# Shaping a nanobody against a MerR family protein

The target is a MerR helix-turn-helix family regulatory protein from Actinomycetes, possibly a single domain of it.

Target sequence: MIRIAGHQYGTAAQIADRLGDDVTPTMVRNWARRSGLARHRTTDNNGRPCVLYPLDQAARIEATTRQATRGRRRRVDVEAVAAA

Starting nanobody (VHH): EVQLVESGGGLVQPGGSLRLSCAASGFTLSSLFMSWVRQAPGKGLEWVATILPDFGTTYYVDSVKGRFTISRDNAKKSLYLQMNSLRAEDTAVYYCARLGNSDSPTNEIEPIDHRGQGTLVTVSS

In silico complex, binder last:
Amino acid sequence: MIRIAGHQYGTAAQIADRLGDDVTPTMVRNWARRSGLARHRTTDNNGRPCVLYPLDQAARIEATTRQATRGRRRRVDVEAVAAA
Amino acid sequence: EVQLVESGGGLVQPGGSLRLSCAASGFTLSSLFMSWVRQAPGKGLEWVATILPDFGTTYYVDSVKGRFTISRDNAKKSLYLQMNSLRAEDTAVYYCARLGNSDSPTNEIEPIDHRGQGTLVTVSS
């Protein structure tokens, strides 16, 4: 994670891990394609291209998605992400 | 080889201005989260400002908002910090830093991958 002024940025895997056990990197990447999650193109520690996502926006999209599809997936506590 | 070289520090009166520069080499400046951090005498590192890769979204510590501006010139491979309305509490060694992604959950400051030698800013009457 990169932490800046209370904002956090991470890979799809880092974001999924922070949001809950039932959140996958594929879900995070789909939010970027379908739900307007911002992408920040950068390089990793080996100089290879990678994408970082804002945790706050991802958490809001995840919470909204669960409310709309509640009954198909286990509920994830959004407030646990905010405390981390 | 990654290198960051800060310059532009000096002695300035309260209310004055300085522009810090950071010459970057060995990497693509626009591809990284880039920051200014500072260390006041006898204190730890304090984060000051960050500019994001892409469109250059910027963040500032509250104590410098409205007074400091981070920017970069990708053609000149340089990062800048314009400091206006300087105060005695801005006295510090200022470092240009590039950020690396860290898995550590306990980092309280930005994960710094590389930083320069620093440039001293002294704000004094």

The site is built mostly from strands. The target's I2, I4, Y9 and L52 offer a largely nonpolar surface, while its stretch from R39 to N45 is polar. Numbering runs sequentially along each chain, without an antibody scheme.

All structures and binding outcomes here are predictions from modelled interfaces, not measurements. Each variant is made from, and compared with, the best design so far, called the incumbent.

## 1. T50L and E110V

T50L with E110V is predicted to impair binding greatly. In the starting binder, T50 of CDR2 rests against target I4, and E110 of CDR3 grazes target R3 and I4. The variant cannot be placed reliably, so its contacts are unknown. Leucine may crowd I4, but either mutation could be responsible.

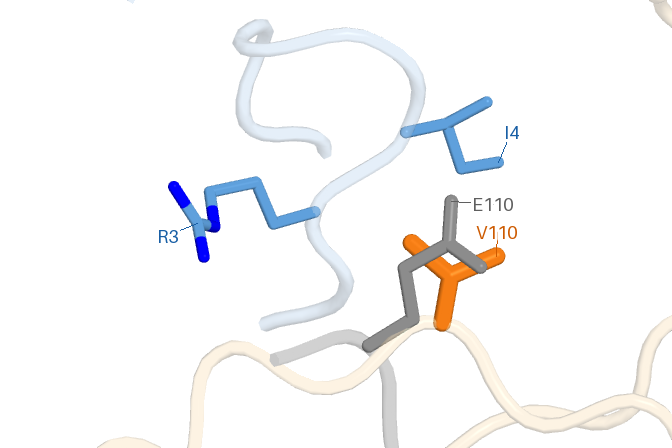
E110V beside target R3 and I4, with the old side chain gray, the new one orange and target residues blue. Dashes in these pictures mark polar contacts in a single prediction; the text goes by what most predictions agree on, which may be fewer bonds.

## 2. L52S and Y59L

The CDR2 mutations L52S and Y59L give a poorer predicted binder. Both original residues lean on target Y9; the binder's Y59 also hydrogen-bonds to it and covers target I4, A5 and H7. No dependable pose emerges, but the smaller side chains plausibly leave this surface less well covered.

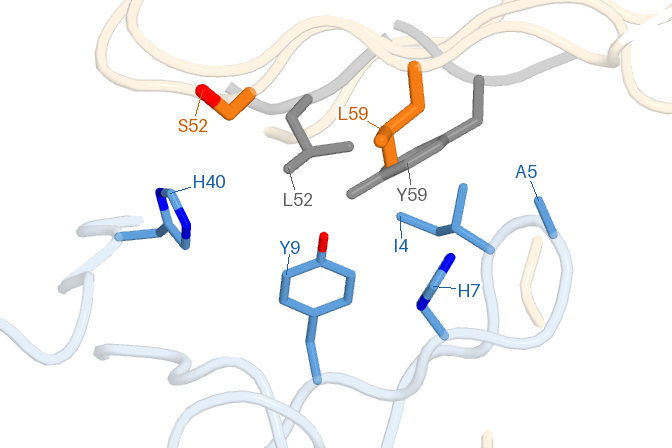
L52S and Y59L with target I4, A5, H7, Y9 and H40.

## 3. S102I and P105Y

With S102I and P105Y in CDR3, predicted binding is weaker. The incumbent's S102 shares a backbone hydrogen bond with target M1, while its P105 makes no lasting contact. The variant's placement is uncertain, so contacts cannot explain the result.

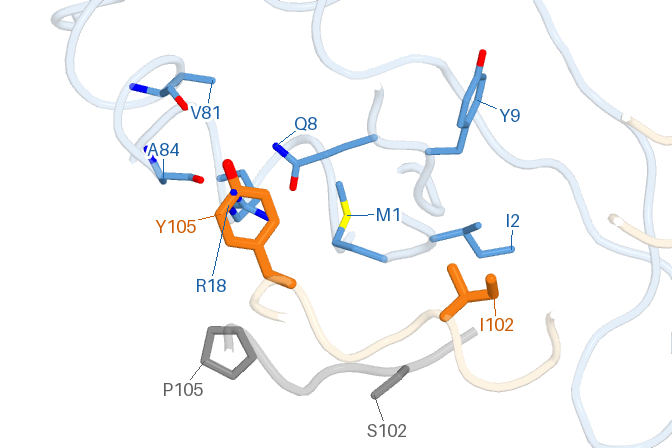
S102I and P105Y laid onto the incumbent's pose, with target M1, I2, Q8, Y9 and R18 among the residues drawn.

## 4. F55D and N101Y

F55D with N101Y is predicted to improve binding, and this variant becomes the incumbent. In CDR2, F55 has no consistent partner, whereas D55 hydrogen-bonds to target H40. The binder's neighboring P53 and D54 also engage H40.

In CDR3, N101 hydrogen-bonds to target Q14 and the M1 backbone. Y101 keeps a bond to Q14, lies against target M1, I2, T11, D44 and L52, and adds backbone bonding to N45. Tyrosine seems suited to this mixed surface because it combines a broad ring with a polar tip. A few contacts elsewhere disappear, and neither mutation can take sole credit.

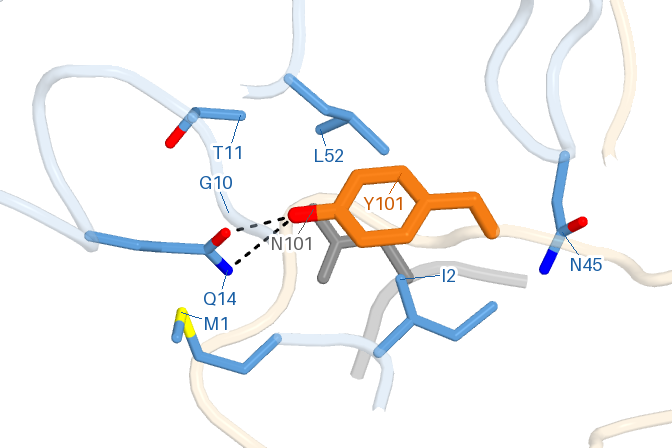
N101Y among target M1, I2, T11, Q14, N45 and L52.

## 5. F33M and Y101R

The variant carrying F33M and Y101R is expected to be a much weaker binder. In the incumbent, F33 of CDR1 touches target I2, I4 and L52, sharing I2 and L52 with binder Y101. The new complex is too uncertain to interpret, though arginine's charge may suit these nonpolar neighbors poorly.

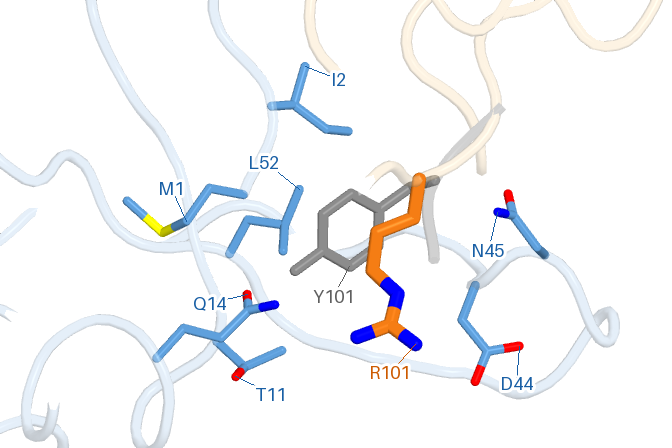
Y101R with target M1, I2, T11, Q14, D44, N45 and L52.

## 6. F33Y and L52D

Predicted binding is far weaker after F33Y and L52D. The first adds a hydroxyl to a ring facing target I2, I4 and L52. The second puts a charge where the binder's own L52 meets target Y9 and H40. Burying either polar group could be costly, but there is no trustworthy pose to confirm this.

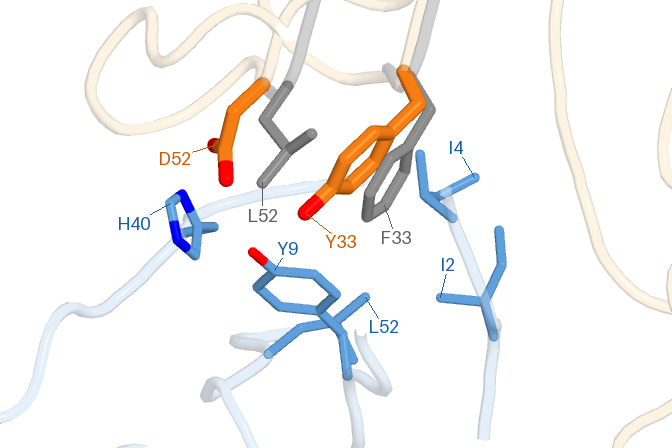
F33Y and L52D laid onto the incumbent's pose, with target I2, I4, Y9, H40 and L52.

## 7. G100D and S102D

Together, G100D and S102D make a much poorer predicted binder. Both positions flank binder Y101 and originally only brush the target. D100 now presses against target N45 and D102 skims it, while Y101 loses a backbone hydrogen bond to N45. Replacing a flexible glycine, or clustering negative charges, may distort this turn of CDR3.

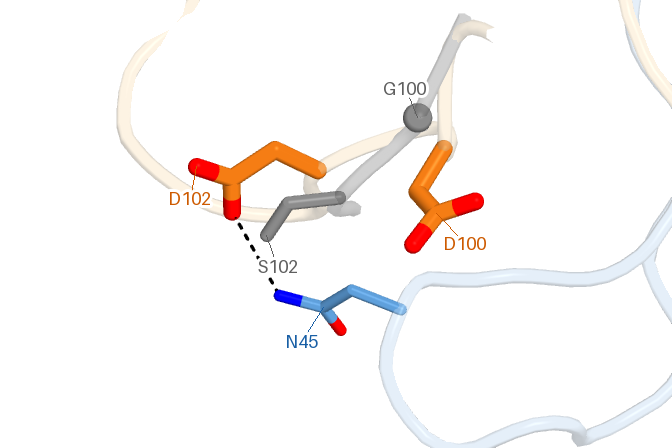
G100D and S102D beside target N45.

## 8. L52F and Y101F

L52F with Y101F is predicted to impair binding. Binder F52 keeps leucine's contacts with target Y9 and H40 and adds I4, but the binder's P53 and D54 lose contacts with H40. F101 shifts from target M1, I2 and T11 toward T42 and C50, and the hydrogen bond to Q14 disappears. The tyrosine hydroxyl may help position the ring, although the CDR2 disturbance could matter as much.

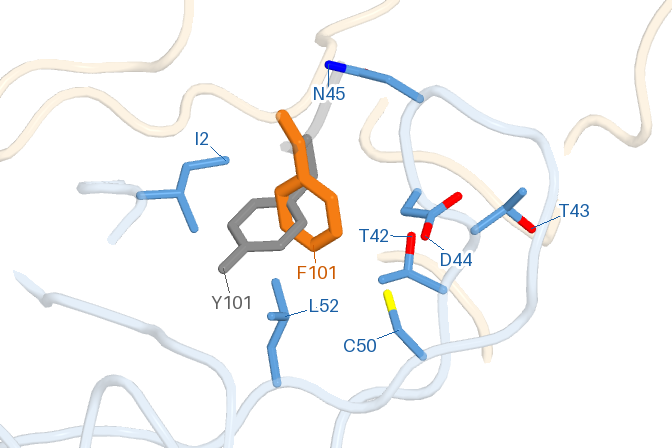
Y101F with target I2, T42, D44, N45, C50 and L52.

## 9. L32Y and P105D

L32Y and P105D yield a better predicted binder, and both are carried forward. In CDR1, Y32 sits against target T43 as leucine does, while D105, like the proline it replaces, has no regular partner. The gains lie elsewhere in CDR3: binder N107 engages target Q8, and binder E108 forms a backbone hydrogen bond with target M1. The loop may settle differently, but contacts at the mutated positions do not explain the improvement.

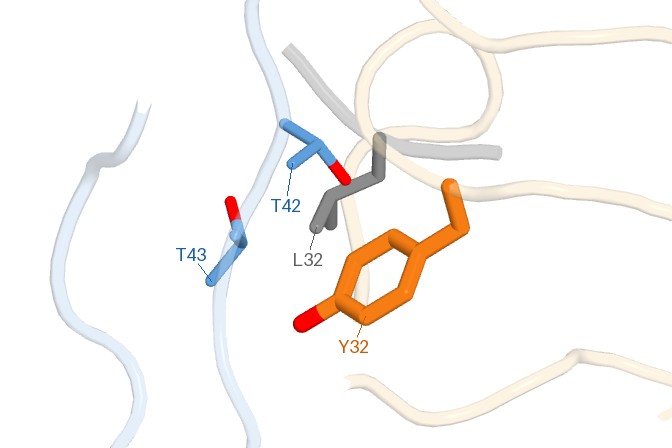
L32Y beside target T42 and T43.

## 10. G100T and Y101L

With G100T and Y101L, the nanobody is expected to be a weaker binder. T100 gains a hydrogen bond to target N45, which glycine scarcely reaches. L101 still meets target I2, D44 and N45 but gives up tyrosine's contacts with M1, T11, Q14 and L52. The new bonds from binder N107 and E108 also vanish. An added hydrogen bond need not make up for losses around it.

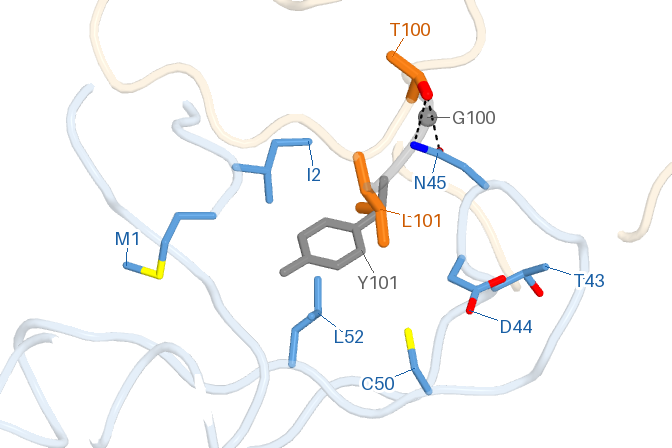
G100T and Y101L with target M1, I2, D44, N45 and L52.

## 11. S31T and E110D

S31T with E110D leaves predicted binding about the same, so the incumbent stays. In CDR1, T31 keeps serine's backbone pairing with target T43, adds a further hydrogen bond there, and trades a backbone bond to T42 for packing. The shorter D110 loses glutamate's contact with target I4 and its backbone pairing with R3. Gains and losses may cancel.

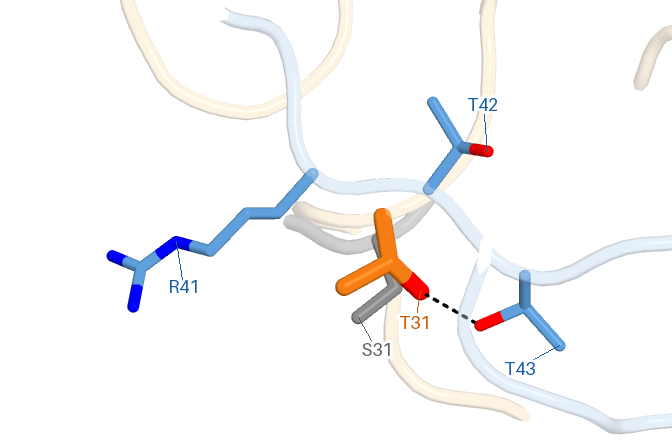
S31T beside target R41, T42 and T43.

## 12. Y59L and L99Y

Y59L and L99Y are predicted to impair binding severely. Binder Y59 spans target I4, A5, H7 and Y9 and hydrogen-bonds to Y9, whereas L59 reaches only H7. In CDR3, position 99 switches from target I2 to I4. Y59L also features in variant 2, which suggests that this tyrosine matters, though neither variant isolates it.

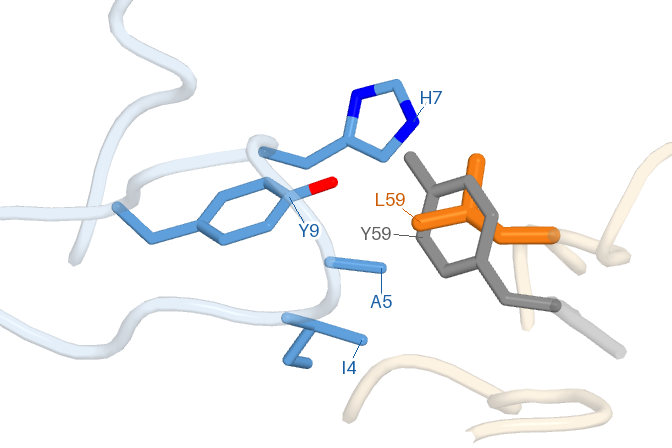
Y59L with target I4, A5, H7 and Y9.

## 13. S31T and P111A

Predicted binding is stronger with S31T and P111A, making this the new incumbent. T31 retains serine's backbone bonds to target T42 and T43, and adds packing against T42 and a hydrogen bond to T43. Threonine offers both a methyl group and a hydroxyl for such a task.

A111 touches target I2 just as proline does, yet CDR3 contacts change around it. Binder D105 forms a salt bridge with target R18 and bonds to the M1 backbone, binder T106 pairs with the target's R3 backbone, and binder N107 leaves target Q8. Removing proline may let the loop rearrange. Variant 11 hints that the partner of S31T matters, but neither mutation is tested alone.

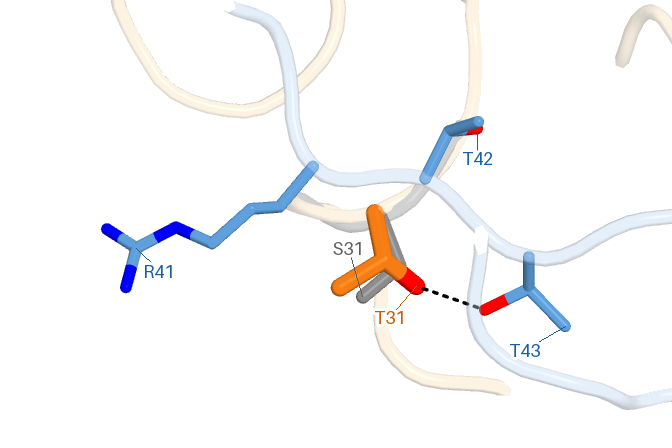
S31T with target R41, T42 and T43.

## 14. D54Y and L99R

The D54Y and L99R variant is a far poorer predicted binder. Binder D54 touches target H40 and holds R41 through a salt bridge and a hydrogen bond to its backbone. Y54 merely rests on R41, and binder P53 and D55 lose their bonds to H40. R99 still meets target I2, but brings a charge to a nonpolar contact. Either change could be costly.

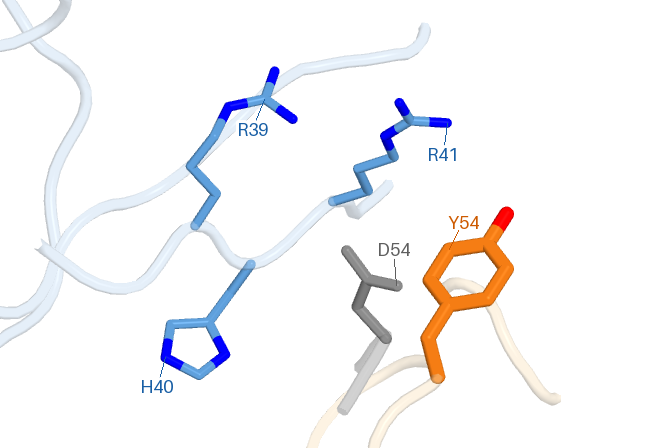
D54Y beside target R39, H40 and R41.

## 15. F33I and S104R

After F33I and S104R, predicted binding is essentially unchanged, and neither is kept. Binder I33 retains target I4 but loses I2 and L52, while position 104 only grazes target M1 as either residue. A ring at position 33 therefore seems dispensable, at least in this setting.

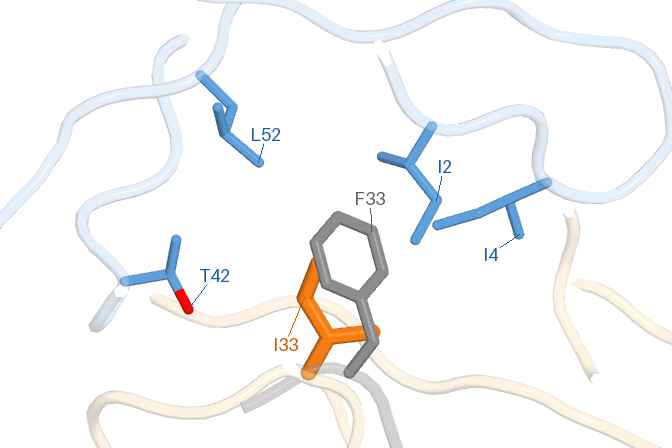
F33I with target I2, I4, T42 and L52.

## 16. Y32K and L52G

Y32K with L52G is expected to give a much weaker binder. K32 replaces tyrosine's packing against target T43 with hydrogen bonds, while binder T31 loses its own bonds to T43. G52, lacking a side chain, abandons target Y9 and H40. The new polar contacts apparently cannot offset the losses in CDR1 and CDR2.

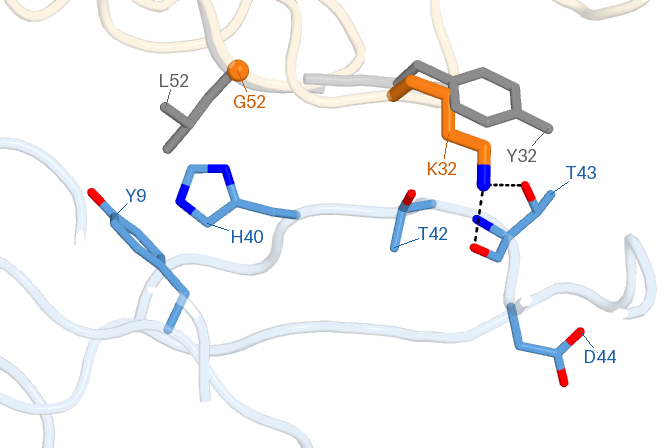
Y32K and L52G with target Y9, H40, T42, T43 and D44.

## The best design

Variant 13 is the best overall and is expected to be a far stronger binder than the start. It carries S31T, L32Y, F55D, N101Y, P105D and P111A.

Final sequence: EVQLVESGGGLVQPGGSLRLSCAASGFTLSTYFMSWVRQAPGKGLEWVATILPDDGTTYYVDSVKGRFTISRDNAKKSLYLQMNSLRAEDTAVYYCARLGYSDSDTNEIEAIDHRGQGTLVTVSS

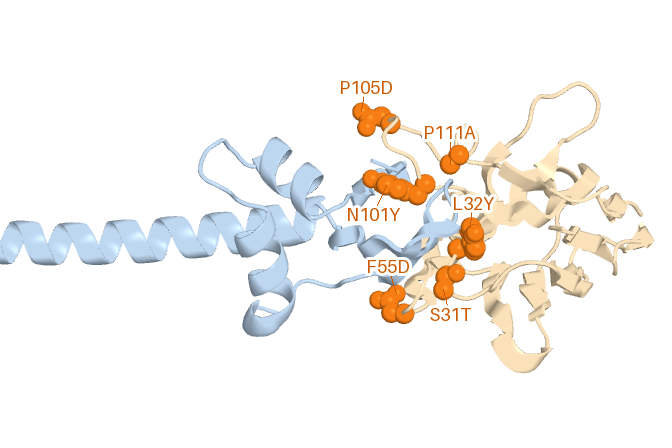
The final complex, with the target pale blue, the binder pale orange and side chains that differ from the start as orange spheres.

## What this target wants from a binder

Because the mutations come in pairs, preferences at single positions remain inferences. The predictions favor tyrosines at binder positions 59 and 101, each combining broad packing with a hydrogen bond, to target Y9 and Q14 respectively. They also favor leucine at binder 52, against target Y9 and H40, and at binder 99, against target I2. Position 33 appears to accept phenylalanine or isoleucine over target I4.

Along the target's polar stretch, the favored binder has aspartates at 54 and 55 for target R41 and H40, with threonine at 31 and tyrosine at 32 beside target T43. In CDR3, aspartate at 105 and alanine at 111 accompany a modelled salt bridge to target R18 and backbone pairing with the target's N-terminus.

The predictions disfavor replacing the binder's Y59, Y101 or G100, shrinking or enlarging its L52, and removing the charge of D54. They also argue against charged side chains on the nonpolar patch and acidic residues on both sides of Y101.